# Fitting a nanobody to Phage Tail Protein X

The site on Phage Tail Protein X from Chitinophagaceae mixes exposed hydrophobic side chains with charged ones. A binder has to cover the greasy surface while leaving nearby aspartates and an arginine either polar partners or access to water. All structures and binding effects described here are inferred by computation, not measured.

Target sequence, possibly one domain of the protein: MPDNIRQYTTIGGERWDSIATARYGDPFKMGDLIAANPDIPFYDVFPQGVIVNVPIIEKVEVKTSLEQSVPWKQ

Starting nanobody: QVQLQESGGGLVQAGGSLRLSCAASGYTFGILAMGWYRQAPGKEREFVAAINKYGTTYYADSVKGRFTISRDNAKNTVYLQMNSLKPEDTAVYYCAALIRGRGVRKYWGQGTQVTVSS

A model of the two together, with the target as the first chain:
Amino acid sequence: MPDNIRQYTTIGGERWDSIATARYGDPFKMGDLIAANPDIPFYDVFPQGVIVNVPIIEKVEVKTSLEQSVPWKQ
Amino acid sequence: QVQLQESGGGLVQAGGSLRLSCAASGYTFGILAMGWYRQAPGKEREFVAAINKYGTTYYADSVKGRFTISRDNAKNTVYLQMNSLKPEDTAVYYCAALIRGRGVRKYWGQGTQVTVSS
């Protein structure tokens, strides 16, 4: 996996905010989940069997590797 | 499009209580969640509490049991009841709203200072 992304297959009944809270401790990060899954319809409640890309948003130390050292390219 | 107006901050003694309010106005269609972040000097802004459009509440571990978020649906207003305040709760508290339009965007209030003296 090239971008530290894990996949999660839904069991049914999840929401974007509940997935974000379980993975990141912050329901407002569901925006990052939605952005990482442009092909998934915006479900209010997920059915079973949807494969959700879950980016790893670790502390900045992982993301502060040298590929992030040039701010104007962001 | 959306404006968030915070109120209720101030100075309080440790062990005391404050109630923050945040009223959303303007283009409020598509609000998915509202809630609070806080930022202490020299620290990153951190999640505190949220309530989604279905009434589900979420809390950071550091505030669970002491803070309660609630919503007045008729006024598009959320409240943060902060009890048993500690000096480490000192921060600027920011209201946030997550809104679905063409994409999902986060909007911020101006911030309200909460200072807890020991």
């Amino acid at each position: 996996m090239p971008d530290n992304i894990r996949q999660y297959t839904t069991i049914g009944g999840e929401r974007w905010d509940s997935i974000a809270t379980a993975r990141y401790g912050d329901p407002f990060k569901m925006g990052d989940l939605i952005a990482a899954n442009p092909d998934i319809p915006f479900y209010d409640v997920f059915p079973q069997g949807v494969i959700v890309n879950v980016p790893i948003i670790e502390k900045v130390e992982v993301k502060t590797s040298l590929e992030q050292s040039v701010p104007w390219k962001q | 499009q959306v404006q968030l107006q915070e109120s209720g901050g101030g100075l309080v003694q440790a062990g005391g209580s404050l109630r923050l309010s945040c009223a959303a106005s303007g283009y409020t269609f598509g609000i998915l969640a509202m809630g609070w972040y806080r930022q202490a000097p020299g620290k990153e802004r951190e999640f505190v509490a949220a309530i989604n459009k279905y009434g589900t509440t979420y809390y950071a571990d550091s505030v669970k049991g002491r803070f309660t978020i609630s919503r007045d649906n008729a006024k598009n207003t959320v409240y943060l009841q902060m009890n048993s305040l500690k000096p480490e709760d000192t921060a600027v508290y920011y209201c946030a709203a997550l809104i679905r339009g063409r994409g999902v965007r986060k909007y911020w209030g101006q911030g309200t200072q909460v200072t807890v003296s020991s």

Numbering runs sequentially along each chain and follows no antibody scheme.

In the starting model, binder Tyr37, Phe47, Ala50, Ala96 and Leu98 surround target Phe28, while CDR2 meets target Arg15, Asp17 and Asp44. This nanobody is the first working design. Each variant is made from, and compared with, the working design of the moment.

## CDR2 and the surface around target Asp17

Tyr58→Trp + Lys106→Trp sends computed binding far down. Binder Tyr58 hydrogen-bonds to target Asp17 and lies against Asp17, Thr21 and Pro27, while binder Lys106 only grazes target Phe28. The variant cannot be placed reliably. An indole may fit the tyrosine's space poorly, but either edit could be responsible.

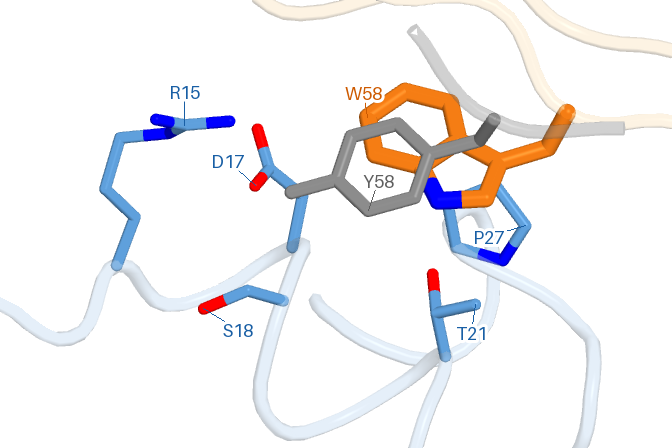
Tyr58→Trp beside target Arg15, Asp17, Ser18, Thr21 and Pro27, with the old side chain gray, the new one orange and target residues blue. Only one of the repeated predictions is pictured each time, with dashes for its possible hydrogen bonds; the text goes by what most predictions agree on, which may be fewer bonds.

Tyr58→His + Ala96→Phe is a much poorer predicted binder, with no dependable docking geometry. Histidine is too short to put a polar group where the tyrosine hydroxyl sits, and phenylalanine may crowd target Phe28, which the small binder Ala96 already touches. The two effects cannot be separated.

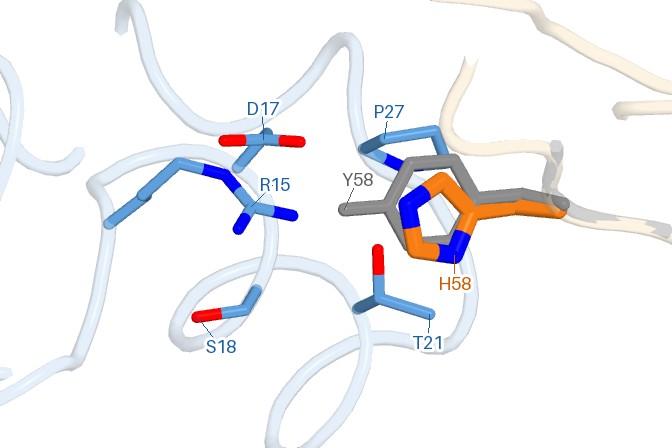
Tyr58→His, laid onto the earlier design's pose, near target Asp17, Thr21 and Pro27.

Tyr58→Gly is predicted to be very harmful. Glycine removes both the ring lying against target Thr21 and Pro27 and the hydroxyl available to Asp17, and no trustworthy complex emerges. This single edit suggests that the side chain matters in itself, although added backbone flexibility may contribute.

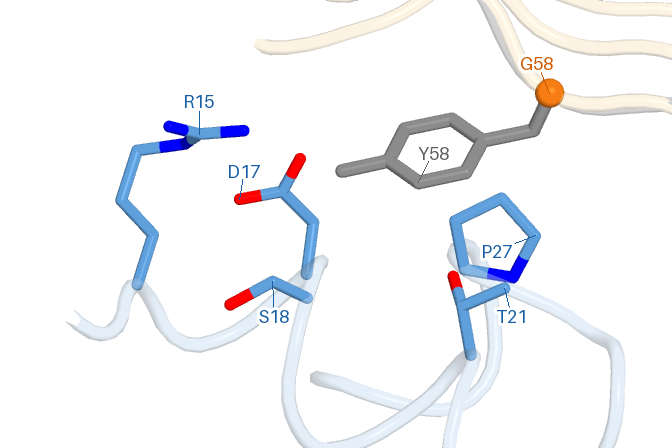
Tyr58→Gly, overlaid on the earlier pose, with target Asp17, Thr21 and Pro27.

For Tyr58→Asp, the predicted effect is strongly negative. The new contacts are uncertain, but the ring is gone and a carboxylate could repel target Asp17. Since glycine also fares badly, loss of the tyrosine's contacts is the simpler shared explanation.

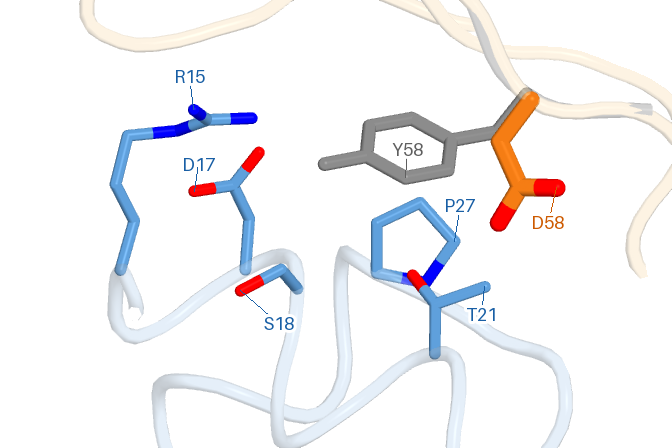
Tyr58→Asp, superimposed on the earlier pose, near target Arg15, Asp17 and Pro27.

Asn52→Ala comes out ahead in the prediction and becomes the working design. Binder Asn52 hydrogen-bonds to target Asp17, whereas alanine simply rests against it. Binder Tyr54 also loses its contact with target Arg15. The asparagine's bond may not repay the cost of burying its amide, or a smaller residue may let its neighbours settle better.

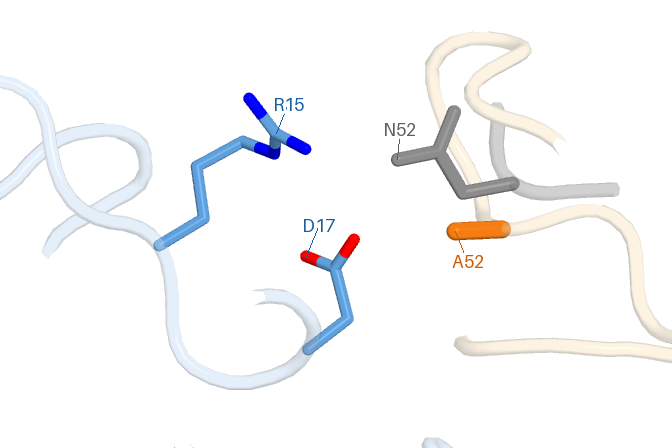
Asn52→Ala beside target Arg15 and Asp17.

Thr56→Ser leaves computed binding about the same. Both side chains hydrogen-bond to target Arg15, so the threonine methyl appears to add little at this CDR2 position. The working design keeps Thr56.

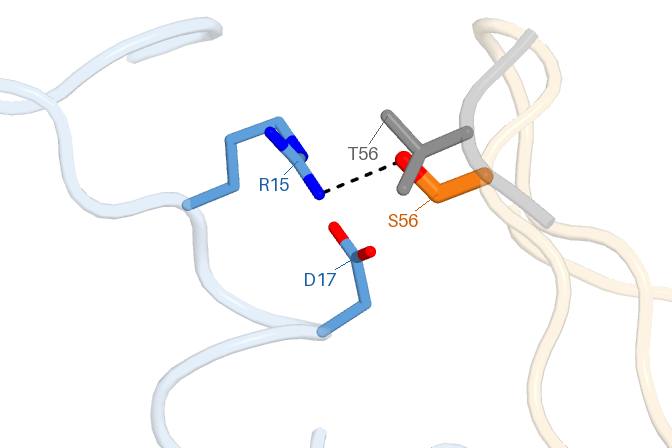
Thr56→Ser with target Arg15 and Asp17.

## CDR1 and CDR3 around target Phe28 and Met30

With Leu32→Met + Leu98→Phe, computed binding goes down sharply. Binder Leu32 in CDR1 touches target Met30 and Phe42, and binder Leu98 in CDR3 touches target Phe28 and Met30. Both replacements are hydrophobic, yet the variant has no reliable placement, which suggests that shape matters at one or both positions.

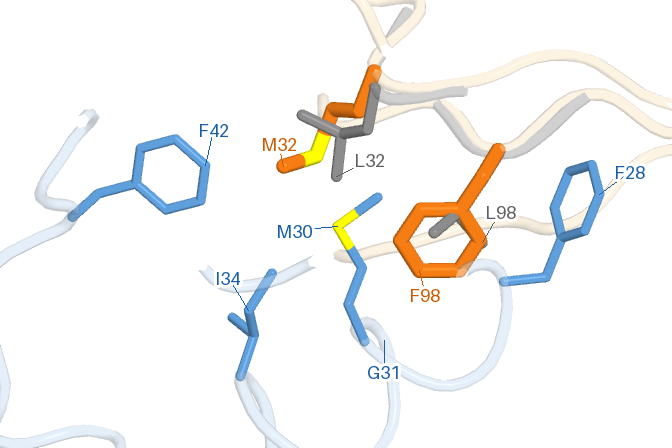
Leu32→Met + Leu98→Phe, laid onto the earlier pose, among target Phe28, Met30, Ile34 and Phe42.

Ala33→Thr + Gly35→Ile comes out far behind in the prediction. In CDR1, Ala33 sits against target Phe28 and Gly35 just brushes it, while the variant's contacts are unresolved. Isoleucine may take space that the target ring needs, or threonine may bury an unpartnered hydroxyl.

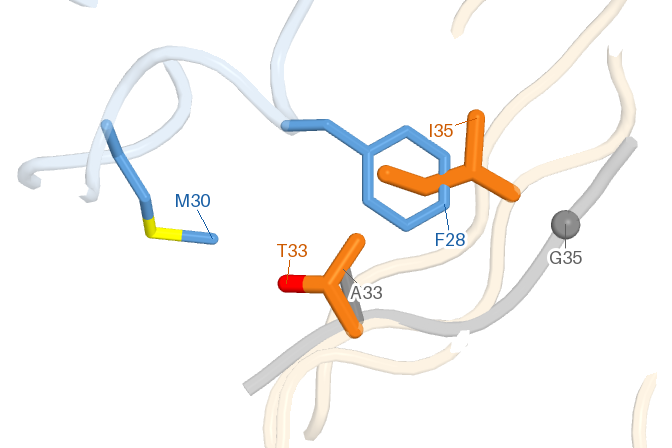
Ala33→Thr + Gly35→Ile, overlaid on the earlier pose, beside target Phe28 and Met30.

## Binder position 58 and the target's helical edge

The predicted effect of Tyr58→Ile + Ala97→Thr is strongly negative. In the working design, which carries Ala52, binder Tyr58 keeps its original contacts and also hydrogen-bonds to target Arg15 and the Ser18 backbone. An isoleucine side chain cannot make these bonds. Binder Ala97 has only marginal contact with target Phe28, so position 58 is the likelier cause, though the edits are not separated and the variant's position is uncertain.

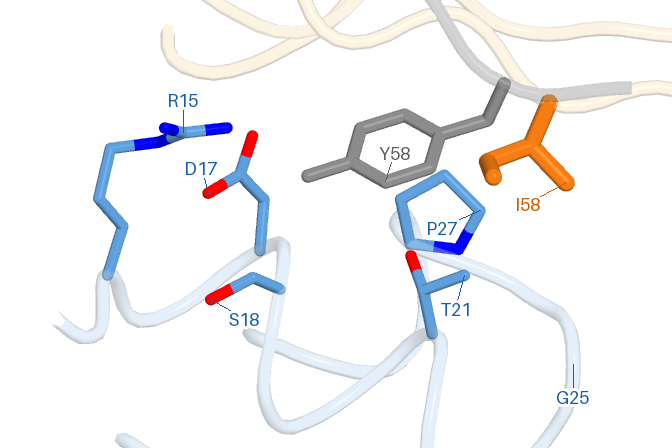
Tyr58→Ile near target Arg15, Asp17, Ser18, Thr21 and Pro27.

Tyr58→Val gives a far poorer predicted binder, with no well-defined complex. Valine is hydrophobic but lacks the tyrosine's reach, flat face and hydroxyl. Greasiness alone seems insufficient on this partly polar surface.

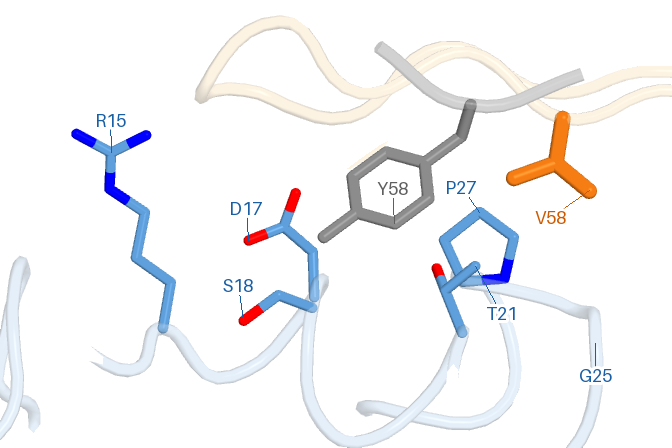
Tyr58→Val with target Arg15, Asp17, Ser18, Thr21 and Pro27.

Tyr58→Ser + Ala96→Leu is predicted to be highly harmful. Serine keeps a hydroxyl but probably holds it too far from target Arg15 and Asp17, and leucine may overfill the space beside target Phe28. Without a credible model of the complex, either explanation remains open.

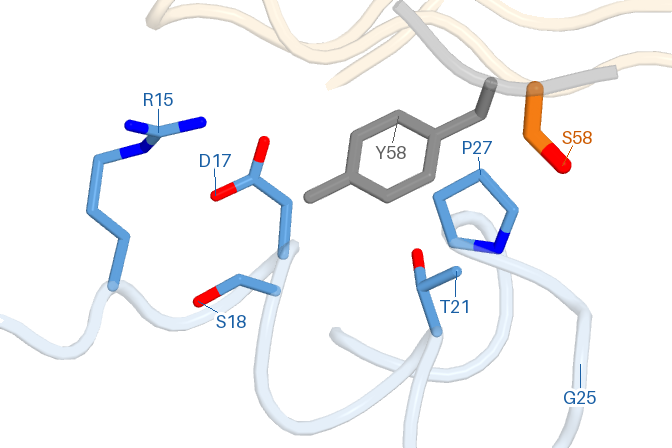
Tyr58→Ser facing target Arg15, Asp17, Ser18 and Pro27.

## CDR1 and its neighbours along target Pro27 to Met30

With Ala33→Leu + Leu98→Ile, computed binding goes up, and both edits enter the working design. Where binder Ala33 reaches only target Phe28, leucine spans Pro27, Phe28 and Met30. Binder Ile98 retains the contacts with target Phe28 and Met30, while binder Ala52 loses touch with target Asp17. Fuller hydrophobic coverage plausibly explains the gain, but the credit belongs to the pair.

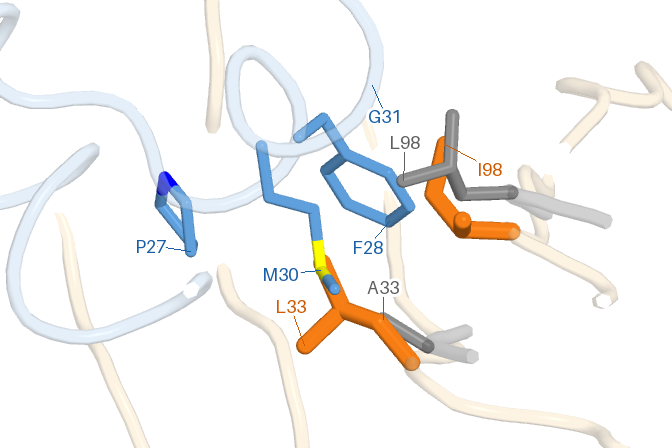
Ala33→Leu + Leu98→Ile against target Pro27, Phe28, Met30 and Gly31.

Leu33→Ile is predicted to be harmless, with no clear gain. Isoleucine meets the same target Pro27, Phe28 and Met30, although the binder shifts and its Ile98 loses contact with target Met30. Either branched shape seems able to cover this patch, and Leu33 stays.

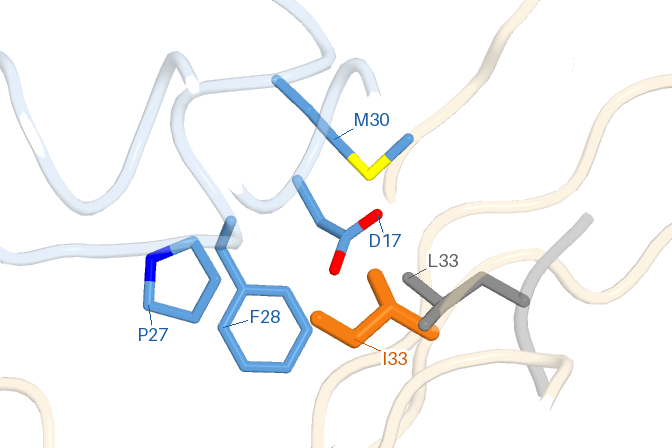
Leu33→Ile beside target Asp17, Pro27, Phe28 and Met30.

Leu32→Tyr + Tyr58→Phe falls far behind in the prediction. Binder Tyr32 still touches target Met30 and Phe42, and adds contact with Asp17 and a hydrogen bond to Arg15. Binder Phe58 preserves the ring contacts but loses the bonds to target Arg15, Asp17 and Ser18. Elsewhere, binder Leu33 parts from target Met30, and binder Thr56 no longer bonds to target Arg15. The missing hydroxyl fits the other results at position 58, but disruption by the bulkier Tyr32 may also matter.

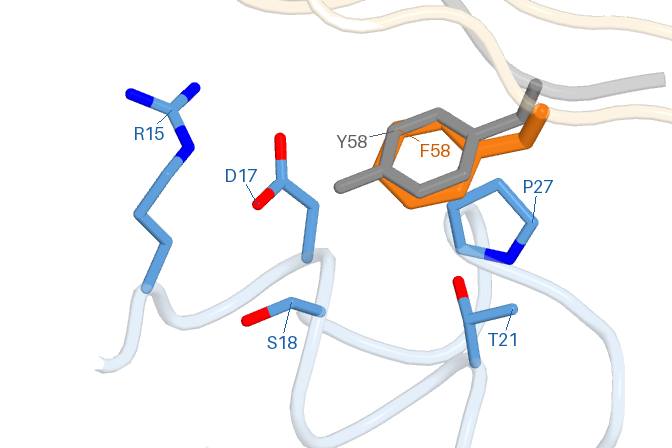
Tyr58→Phe near target Arg15, Asp17, Ser18, Thr21 and Pro27.

## The rim of the interface

Tyr54→Leu + Lys106→Gln is a better predicted binder and becomes the working design. In CDR2, Tyr54 lies against target Asp44, whereas leucine lies against target Arg15, perhaps along its hydrocarbon stem. Binder Lys106, by now resting on target Phe28, gives way to a glutamine that only skims it, and binder Ala52 regains contact with target Asp17. A better-seated CDR2 is a reasonable inference, but neither edit is tested alone.

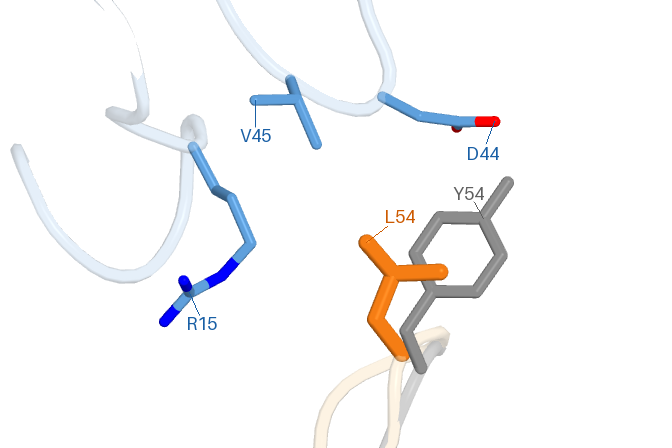
Tyr54→Leu, with the old binder laid onto the new pose, near target Arg15, Asp44 and Val45.

Phe29→Ser + Gln106→Leu comes out about level in the prediction and is not carried forward. Binder position 29 makes no consistent target contact with either side chain. Binder Leu106 sits more firmly on target Phe28 and reaches target Trp72, so the contacts do not explain the lack of gain.

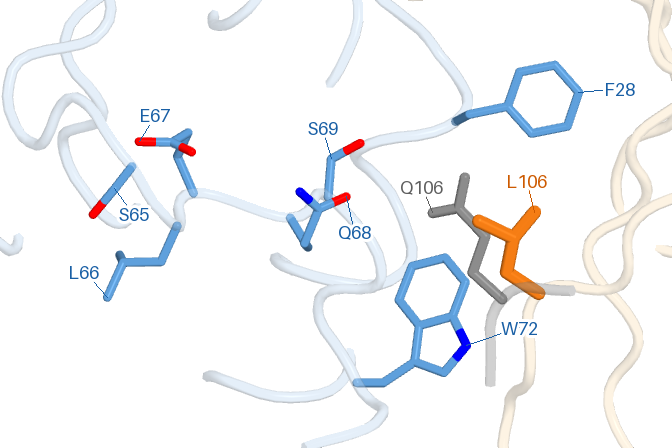
Gln106→Leu with target Phe28, Trp72 and the stretch from Ser65 to Ser69.

## The whole interface

The best design overall carries Ala33→Leu + Asn52→Ala + Tyr54→Leu + Leu98→Ile + Lys106→Gln. It is a far better predicted binder than the starting nanobody, and its interface is modelled with confidence.

Final sequence: QVQLQESGGGLVQAGGSLRLSCAASGYTFGILLMGWYRQAPGKEREFVAAIAKLGTTYYADSVKGRFTISRDNAKNTVYLQMNSLKPEDTAVYYCAAIIRGRGVRQYWGQGTQVTVSS

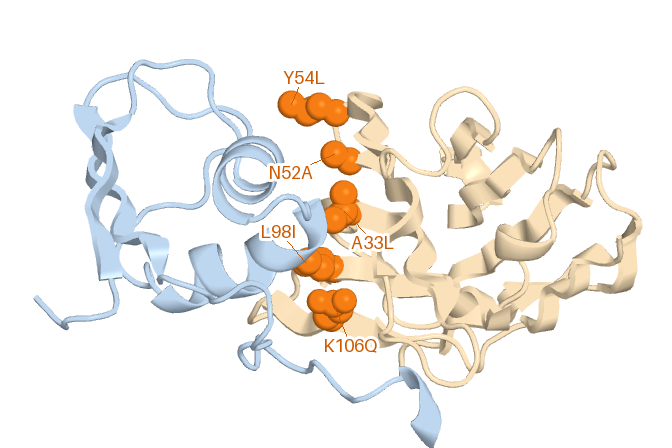
The final complex, with the target pale blue, the binder pale orange and side chains that differ from the start as orange spheres.

The predictions favor a close-fitting hydrophobic enclosure for target Phe28, formed by binder Leu33, Tyr37, Phe47, Ala50, Ala96 and Ile98, with isoleucine about as good at 33. Binder Leu32, Arg100 and Val104 extend the coverage to target Met30, Phe42 and Ile34.

On the polar side, they favor tyrosine at binder position 58, whose ring and hydroxyl both engage the target. Alanine is preferred to asparagine at 52, either small hydroxyl residue serves at 56, and Leu54 is favored together with Gln106. The hydrogen bond from binder Tyr37 to target Asp26 and the salt bridge from binder Lys53 to target Asp44 appear in both the starting and final models, though no edit tests them.

Above all, the predictions argue against replacing binder Tyr58. On the weaker evidence of paired edits, they also discourage bulk at 35 and 96, threonine at 33, methionine or tyrosine at 32, and phenylalanine at 98.